# A nanobody against a GST N-terminal domain-containing protein, mutant by mutant

The starting design is a nanobody that sits across a mostly helical face of its target, a GST N-terminal domain-containing protein.

Target: MALTFYHVEWCPECLIVRDKLEELGVPYESVIVPDLRPLRKKVFEVSGQYYVPVLKDGDKVLSETRDILSYLETTYGSKAARS

Starting nanobody: EVQLLESGGGEVQPGGSLRLSCAASGFTLSDYVTSWYRQAPGKQREWVSTISTRGTTYYAESVKGRFTISRDNAKNTLYLQMSSLRAEDTAVYYCATLGYLFYPDGTYEILYYWGQGTLVTVKP

Here is the predicted structure of the unmutated complex.
């Protein structure tokens, strides 16, 4: 399974994404990164920027919380209404 | 209408205590991740504490052991109990909540709501 989630435990947007991953039962590799943004080399290497959350699924990298939630719902959600 | 309304700020001596409240209306507070932030004059807003939807609490290192975040679901109110206050804690304190809208096409909109702030002054 190729899901990797880069996050900080206290971050509100990270908490929402973690809750969604747990709700959906999707396995993922958790990469907890430093609180200080300049120290987040792994986040920069994968996404080109220092903010979290970041979700990686194979070659796909998502760094906006709404995009991450939408991706998880449409890709792993049961039958959320899809257009 | 969604509102967050802080109260409980005031002047206090060093080592004193205050309890801040943030009353929410227009949504159920426990369905959202809620946080306290603060902003001292001339400084950037900084994170203080967060409580998750499940009730897990997180604190900035600078306030750990002195501040306690809690939520009263019956009153739809977020609290910050502050003790052992220091001059460095002087700031306007804001509560904030992170919500979202889910659309039928499977997309989300992220919503931030902020209160107006309540001033805490720790006297020299």

Numbering is sequential along each chain, with no antibody scheme. The nanobody's CDR1, CDR2 and framework Trp47 cover a patch around target Trp10, Pro12 and Leu15, and CDR2 also reaches the target's acidic Asp19 and Glu22. CDR3 stretches from target Glu13 and Ile16 to the helix carrying Arg66, Leu69, Ser70 and Glu73.

All structures here, and every gain, loss or tie, are computed rather than measured.

## Tyr108→Arg

Tyr108 in CDR3 lies against target Arg66, Leu69, Ser70 and Glu73 and hydrogen-bonds to Lys20. The predicted effect of arginine is strongly unfavorable for binding. The mutant cannot be placed reliably, but a positive charge probably sits badly between the target's Lys20 and Arg66.

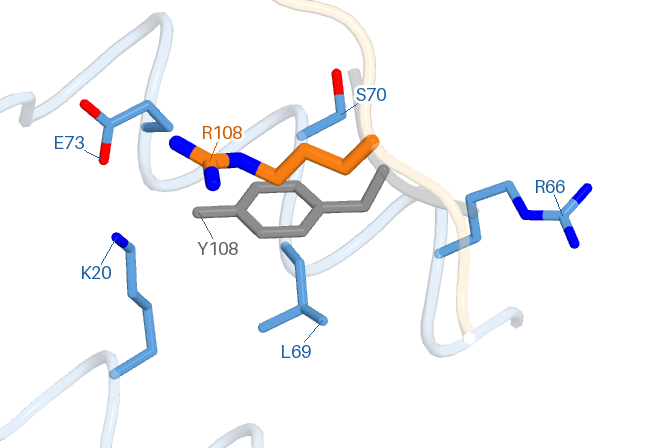
Tyr108→Arg, with the old side chain gray, the new one orange, and target Lys20, Arg66, Leu69, Ser70 and Glu73 blue. Only one of the repeated predictions is pictured each time, with dashes for its possible hydrogen bonds; the description keeps to bonds found in a majority of the models.

## Ile110→Trp

Ile110 in CDR3 rests on target Thr65 and Arg66. In silico, the tryptophan mutant's affinity declines relative to the starting design. No dependable binding mode emerges, perhaps because the indole is too large for the space.

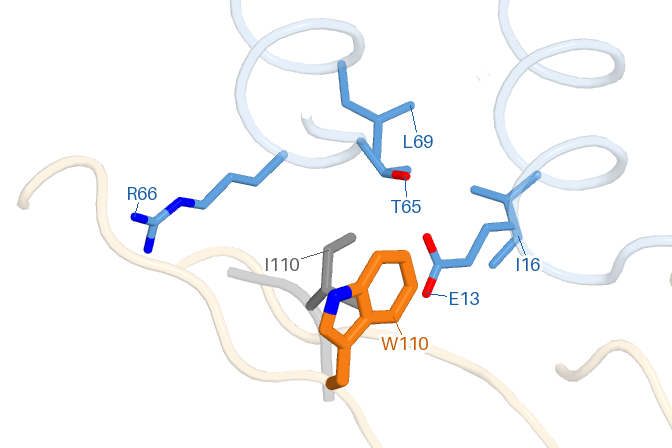
Ile110→Trp beside target Glu13, Thr65 and Arg66.

## Arg54→Lys + Gly106→Ser

Arg54 in CDR2 forms salt bridges with target Asp19 and Glu22, while Gly106 in CDR3 grazes target Ser70 and Thr74. Together the mutations are predicted to strengthen binding, and this mutant becomes the incumbent, the best design so far. Lysine keeps both bridges, and the Ser106 backbone hydrogen-bonds to target Ser70. Serine may steady the loop, though neither mutation is tested alone.

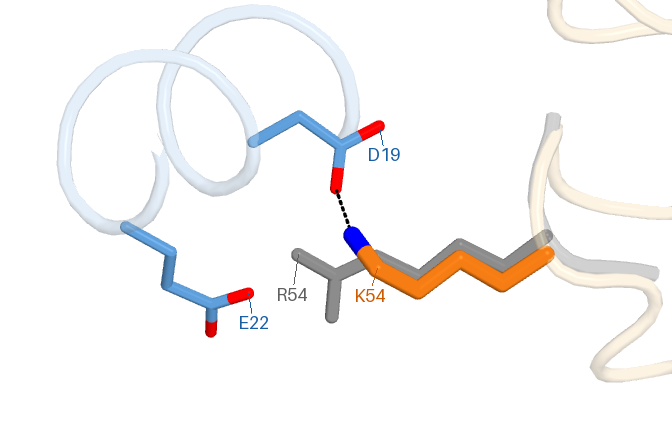
Arg54→Lys with target Asp19 and Glu22.

## Thr50→Tyr + Tyr108→Thr

Thr50 in CDR2 only brushes target Trp10, Pro12 and Leu15; Tyr108 now hydrogen-bonds to both target Lys20 and Glu73. The double mutant's modelled engagement fades. Tyr50 bonds to target Arg18 and the Glu9 backbone, but nanobody Val33 and Tyr58 lose packing. Thr108 bonds to target Ser70 and gives up both of the tyrosine's polar partners. Either mutation could be responsible.

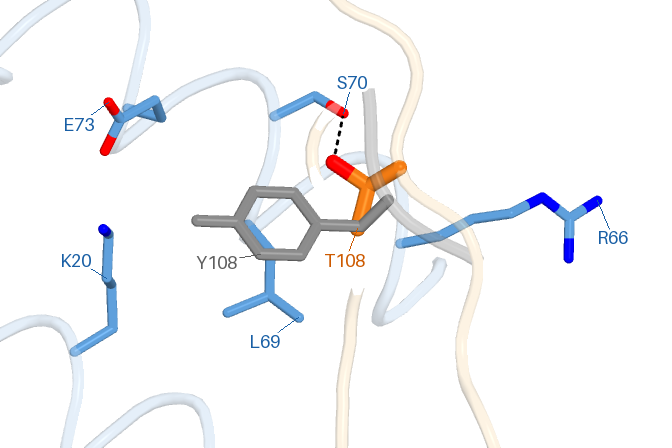
Tyr108→Thr among target Lys20, Arg66, Leu69, Ser70 and Glu73.

## Thr53→Arg

Thr53 in CDR2 hydrogen-bonds to target Asp19. When arginine is introduced, the computed complex is tighter, and the mutation is carried forward. Arg53 lies against that aspartate and forms a salt bridge with it, so charge pairing at this acidic patch is the likely benefit.

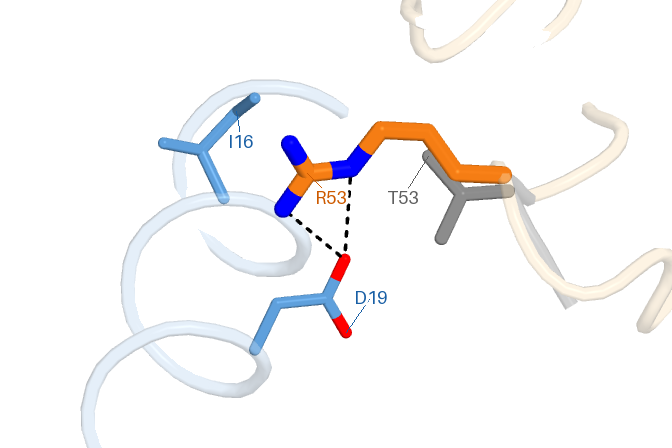
Thr53→Arg with target Ile16 and Asp19.

## Ser106→Asp

Ser106 holds target Ser70 through a backbone hydrogen bond. Aspartate's predicted effect is unfavorable. The bond survives, so the contacts do not explain the loss, although repulsion from nearby target Glu73 is plausible.

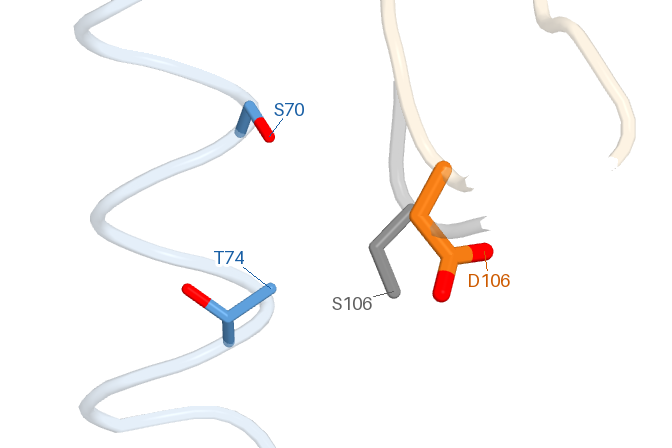
Ser106→Asp near target Ser70 and Thr74.

## Tyr108→Phe

This mutation removes only the hydroxyl of Tyr108, the residue linking target Lys20 and Glu73. In silico, affinity falls far below the incumbent's. The ring still meets target Arg66, Leu69 and Ser70, but both links vanish, and nanobody Thr50, Ser106 and Tyr112 lose contacts too. The hydroxyl appears to help position the wider interface.

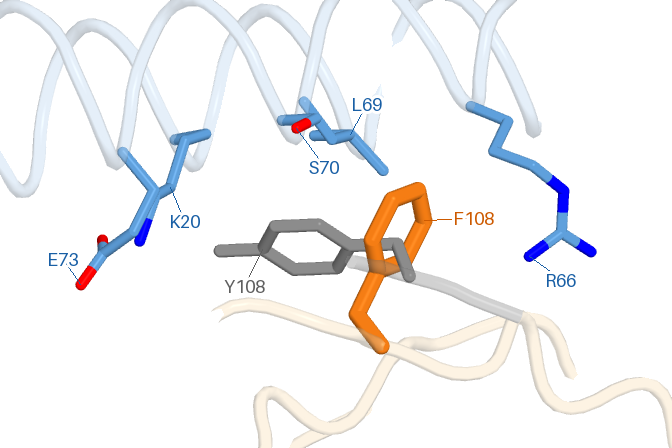
Tyr108→Phe among target Lys20, Arg66, Leu69, Ser70 and Glu73.

## Val33→Met + Arg53→Ser

Val33 in CDR1 nestles against target Pro12 and Leu15, and Arg53 pairs with target Asp19. These mutations are predicted to weaken binding greatly. With no trustworthy placement, the cause is uncertain: methionine may crowd the hydrophobic patch, and serine cannot supply the salt bridge.

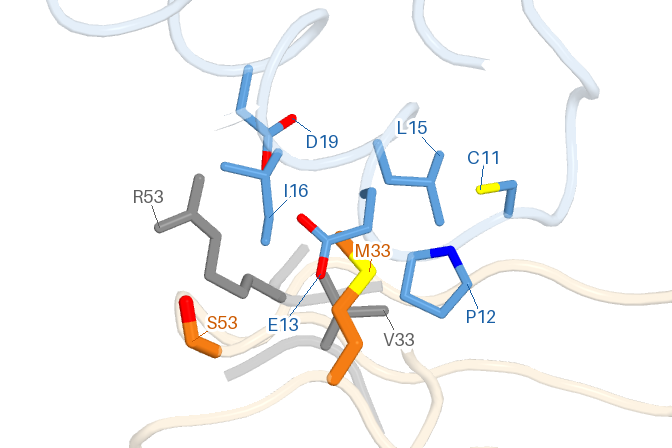
Val33→Met + Arg53→Ser with target Pro12, Leu15, Ile16 and Asp19.

## Gly99→Val

Gly99 in CDR3 makes glancing contact with target Ile16. The valine mutant's engagement is expected to fade. Valine finds no lasting partner, and Tyr108 loses its bond to target Glu73, suggesting that a branched residue here distorts the loop.

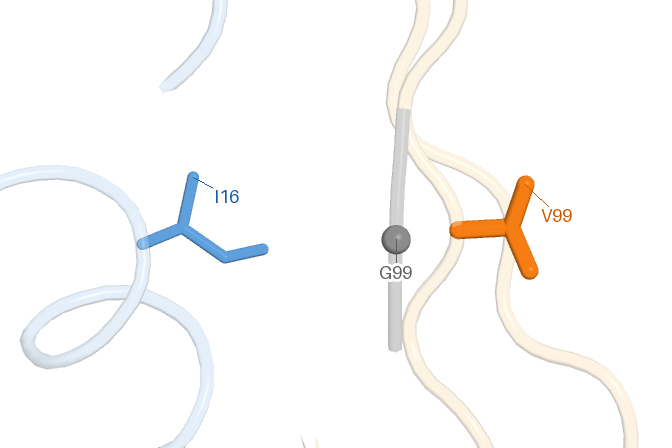
Gly99→Val beside target Ile16.

## Thr107→Ser

Thr107 in CDR3 scarcely reaches target Ser70. With serine, the predicted complex is about as tight, and the incumbent stays. Contact remains marginal, so the threonine methyl probably contributes little.

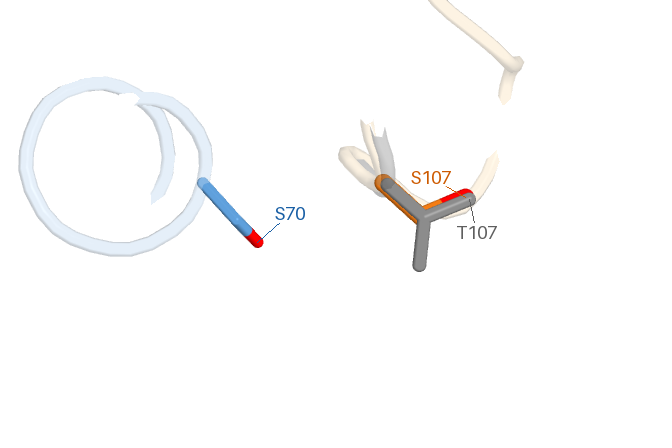
Thr107→Ser beside target Ser70.

## Arg53→Thr + Tyr100→Ala

Arg53 pairs with target Asp19, while Tyr100 in CDR3 covers target Ile16. The computed effect of replacing both is strongly unfavorable. Thr53 returns to a simple hydrogen bond, alanine hardly reaches the isoleucine, and Tyr108 loses its bond to target Glu73. The earlier comparison at position 53 suggests part of the cost, and the missing ring probably adds to it.

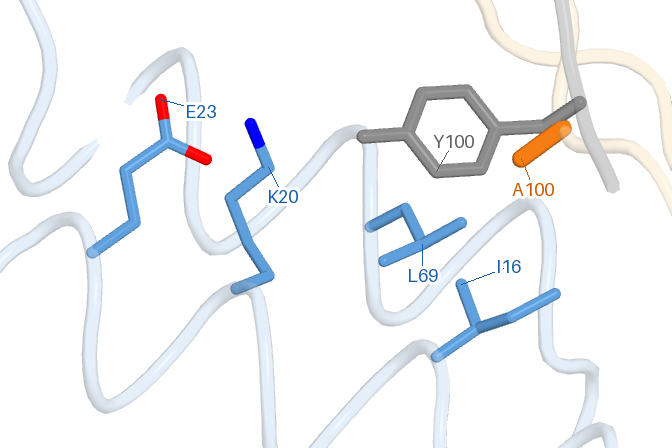
Tyr100→Ala with target Ile16, Lys20, Glu23 and Leu69.

## Gly99→Val + Tyr100→Phe

Gly99 skims target Ile16, and Tyr100 leans on it. In silico, the double mutant's affinity declines. Phenylalanine preserves the packing and nanobody Glu109 gains a salt bridge to target Arg66, but Tyr108 again loses its bond to target Glu73. The resemblance to Gly99→Val alone points to valine as the likely cause.

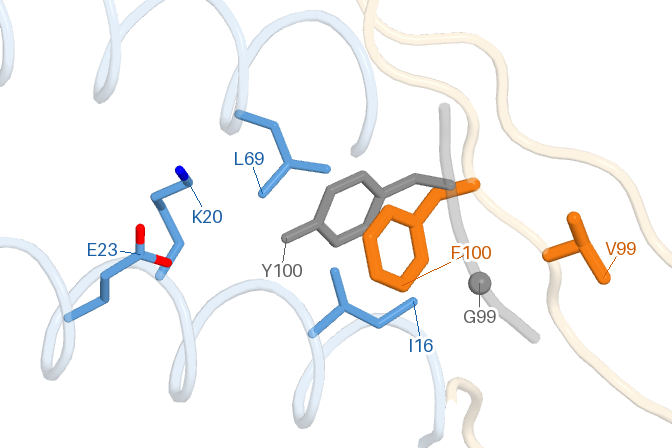
Gly99→Val + Tyr100→Phe with target Ile16, Lys20, Glu23 and Leu69.

## Ile110→Leu

Ile110 still contacts target Thr65 and Arg66. Leucine is predicted to strengthen binding, giving a new incumbent. It keeps target Thr65 and trades Arg66 for Glu13. Since the volume is unchanged, moving the branch point probably improves the fit in a space that seems too small for tryptophan.

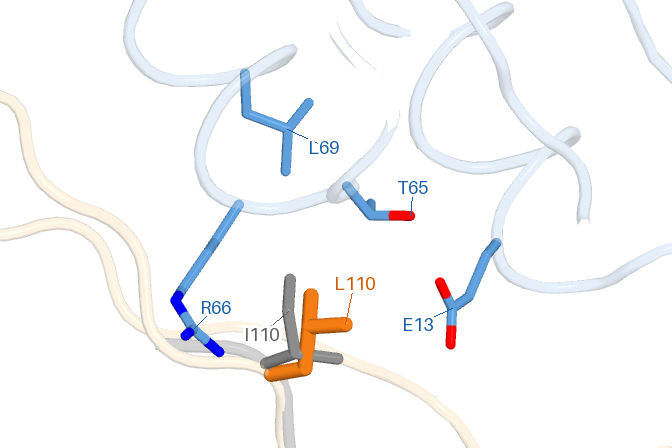
Ile110→Leu among target Glu13, Thr65, Arg66 and Leu69.

## Phe102→Leu

Phe102 in CDR3 lies against target Glu73. With leucine, modelled engagement remains about steady, and the incumbent is retained. Most of the contact disappears, which suggests it is worth little.

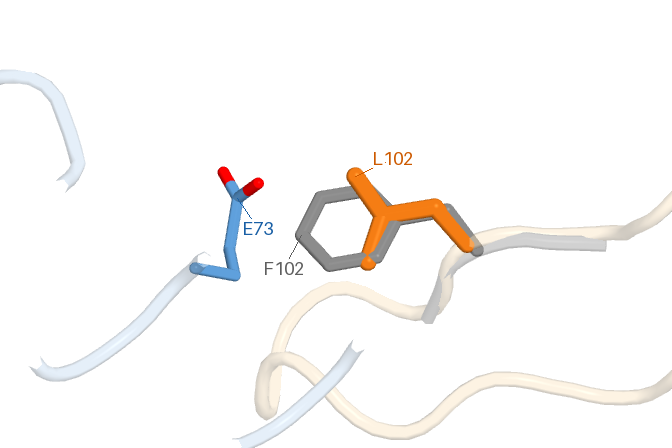
Phe102→Leu beside target Glu73.

## Phe102→Arg

The same ring on target Glu73 now gives way to arginine. The computed complex is essentially no different in strength, so phenylalanine stays. Arg102 forms a salt bridge with the glutamate, but the cost of desolvating and ordering it may cancel the gain.

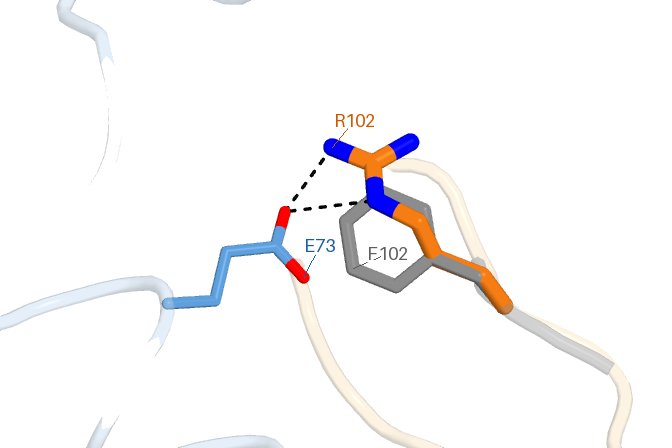
Phe102→Arg beside target Glu73.

## Ser106→Thr

Ser106, bonded through its backbone to target Ser70, becomes threonine. The predicted effect is neutral, and the mutation is not kept. The bond persists, and added packing against target Glu73 and Thr74 brings no evident benefit.

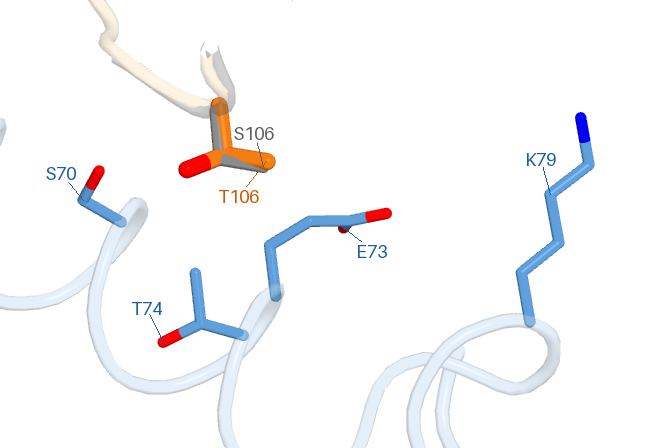
Ser106→Thr near target Ser70, Glu73 and Thr74.

## Tyr108→Trp + Tyr112→Gln

Tyr108 links target Lys20 and Glu73, while Tyr112 in CDR3 rests against target Glu13 and hydrogen-bonds to it. In silico, this mutant's affinity drops far below the incumbent's. Tryptophan retains only packing with target Leu69 and Ser70, glutamine makes no stable contact, and nanobody Val33, Phe102 and Leu110 each lose a contact. Losing both tyrosines' hydrogen bonds probably matters, but their shares cannot be separated.

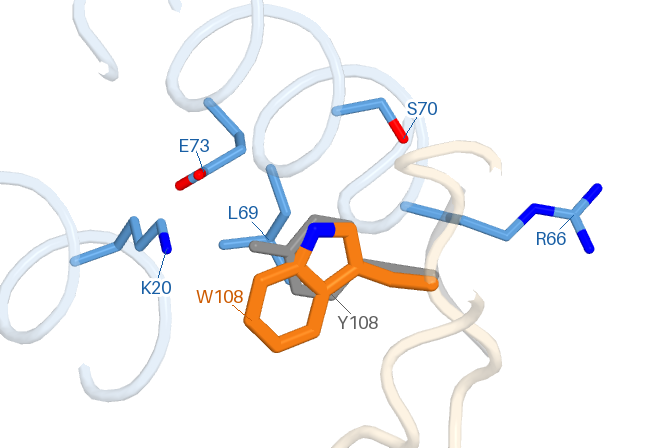
Tyr108→Trp among target Lys20, Arg66, Leu69, Ser70 and Glu73.

## Ser106→Gln

Glutamine replaces Ser106, whose contact is the backbone bond to target Ser70. This leaves predicted binding about unchanged, and serine stays. Gln106 keeps the bond and reaches target Thr74, a contact apparently too peripheral to help.

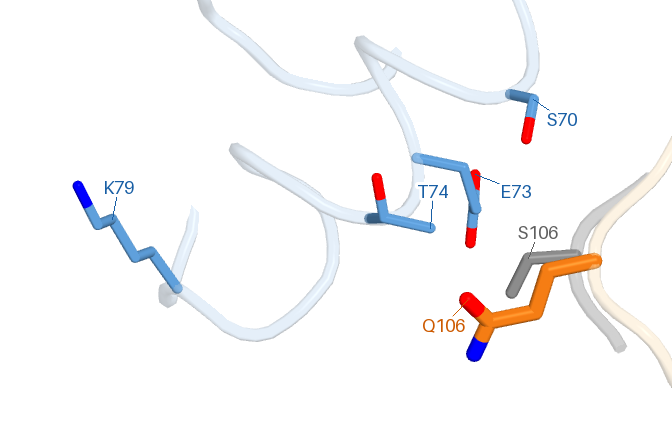
Ser106→Gln near target Ser70, Glu73 and Thr74.

## What this target wants from a binder

The best design carries Thr53→Arg + Arg54→Lys + Gly106→Ser + Ile110→Leu. Its interface is confidently modelled, and it is predicted to bind far better than the start.

Final nanobody: EVQLLESGGGEVQPGGSLRLSCAASGFTLSDYVTSWYRQAPGKQREWVSTISRKGTTYYAESVKGRFTISRDNAKNTLYLQMSSLRAEDTAVYYCATLGYLFYPDSTYELLYYWGQGTLVTVKP

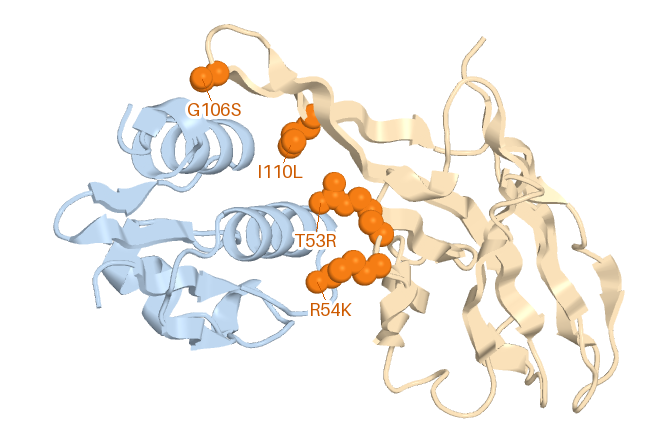
The final complex, with the target pale blue, the nanobody pale orange and the side chains that differ from the start as orange spheres.

Above all, the predictions favor tyrosine at nanobody position 108, with its ring against the helix and its hydroxyl between target Lys20 and Glu73. They also favor positive charge in CDR2, where Arg53 pairs with target Asp19 and Lys54 with target Glu22.

Between these polar anchors, nanobody Val33, Trp47, Tyr58, Leu98 and Tyr100 cover the target's hydrophobic Trp10, Pro12, Leu15 and Ile16, although none of the five is tested alone. Leucine is preferred at position 110, where it joins Tyr112 against target Glu13. Nanobody positions 102, 106 and 107 are more forgiving, and extra contacts at the first two bring no clear predicted gain.

The models argue against replacing Tyr108, even with phenylalanine, and against tryptophan at 110, valine in place of Gly99, or an acidic side chain at 106.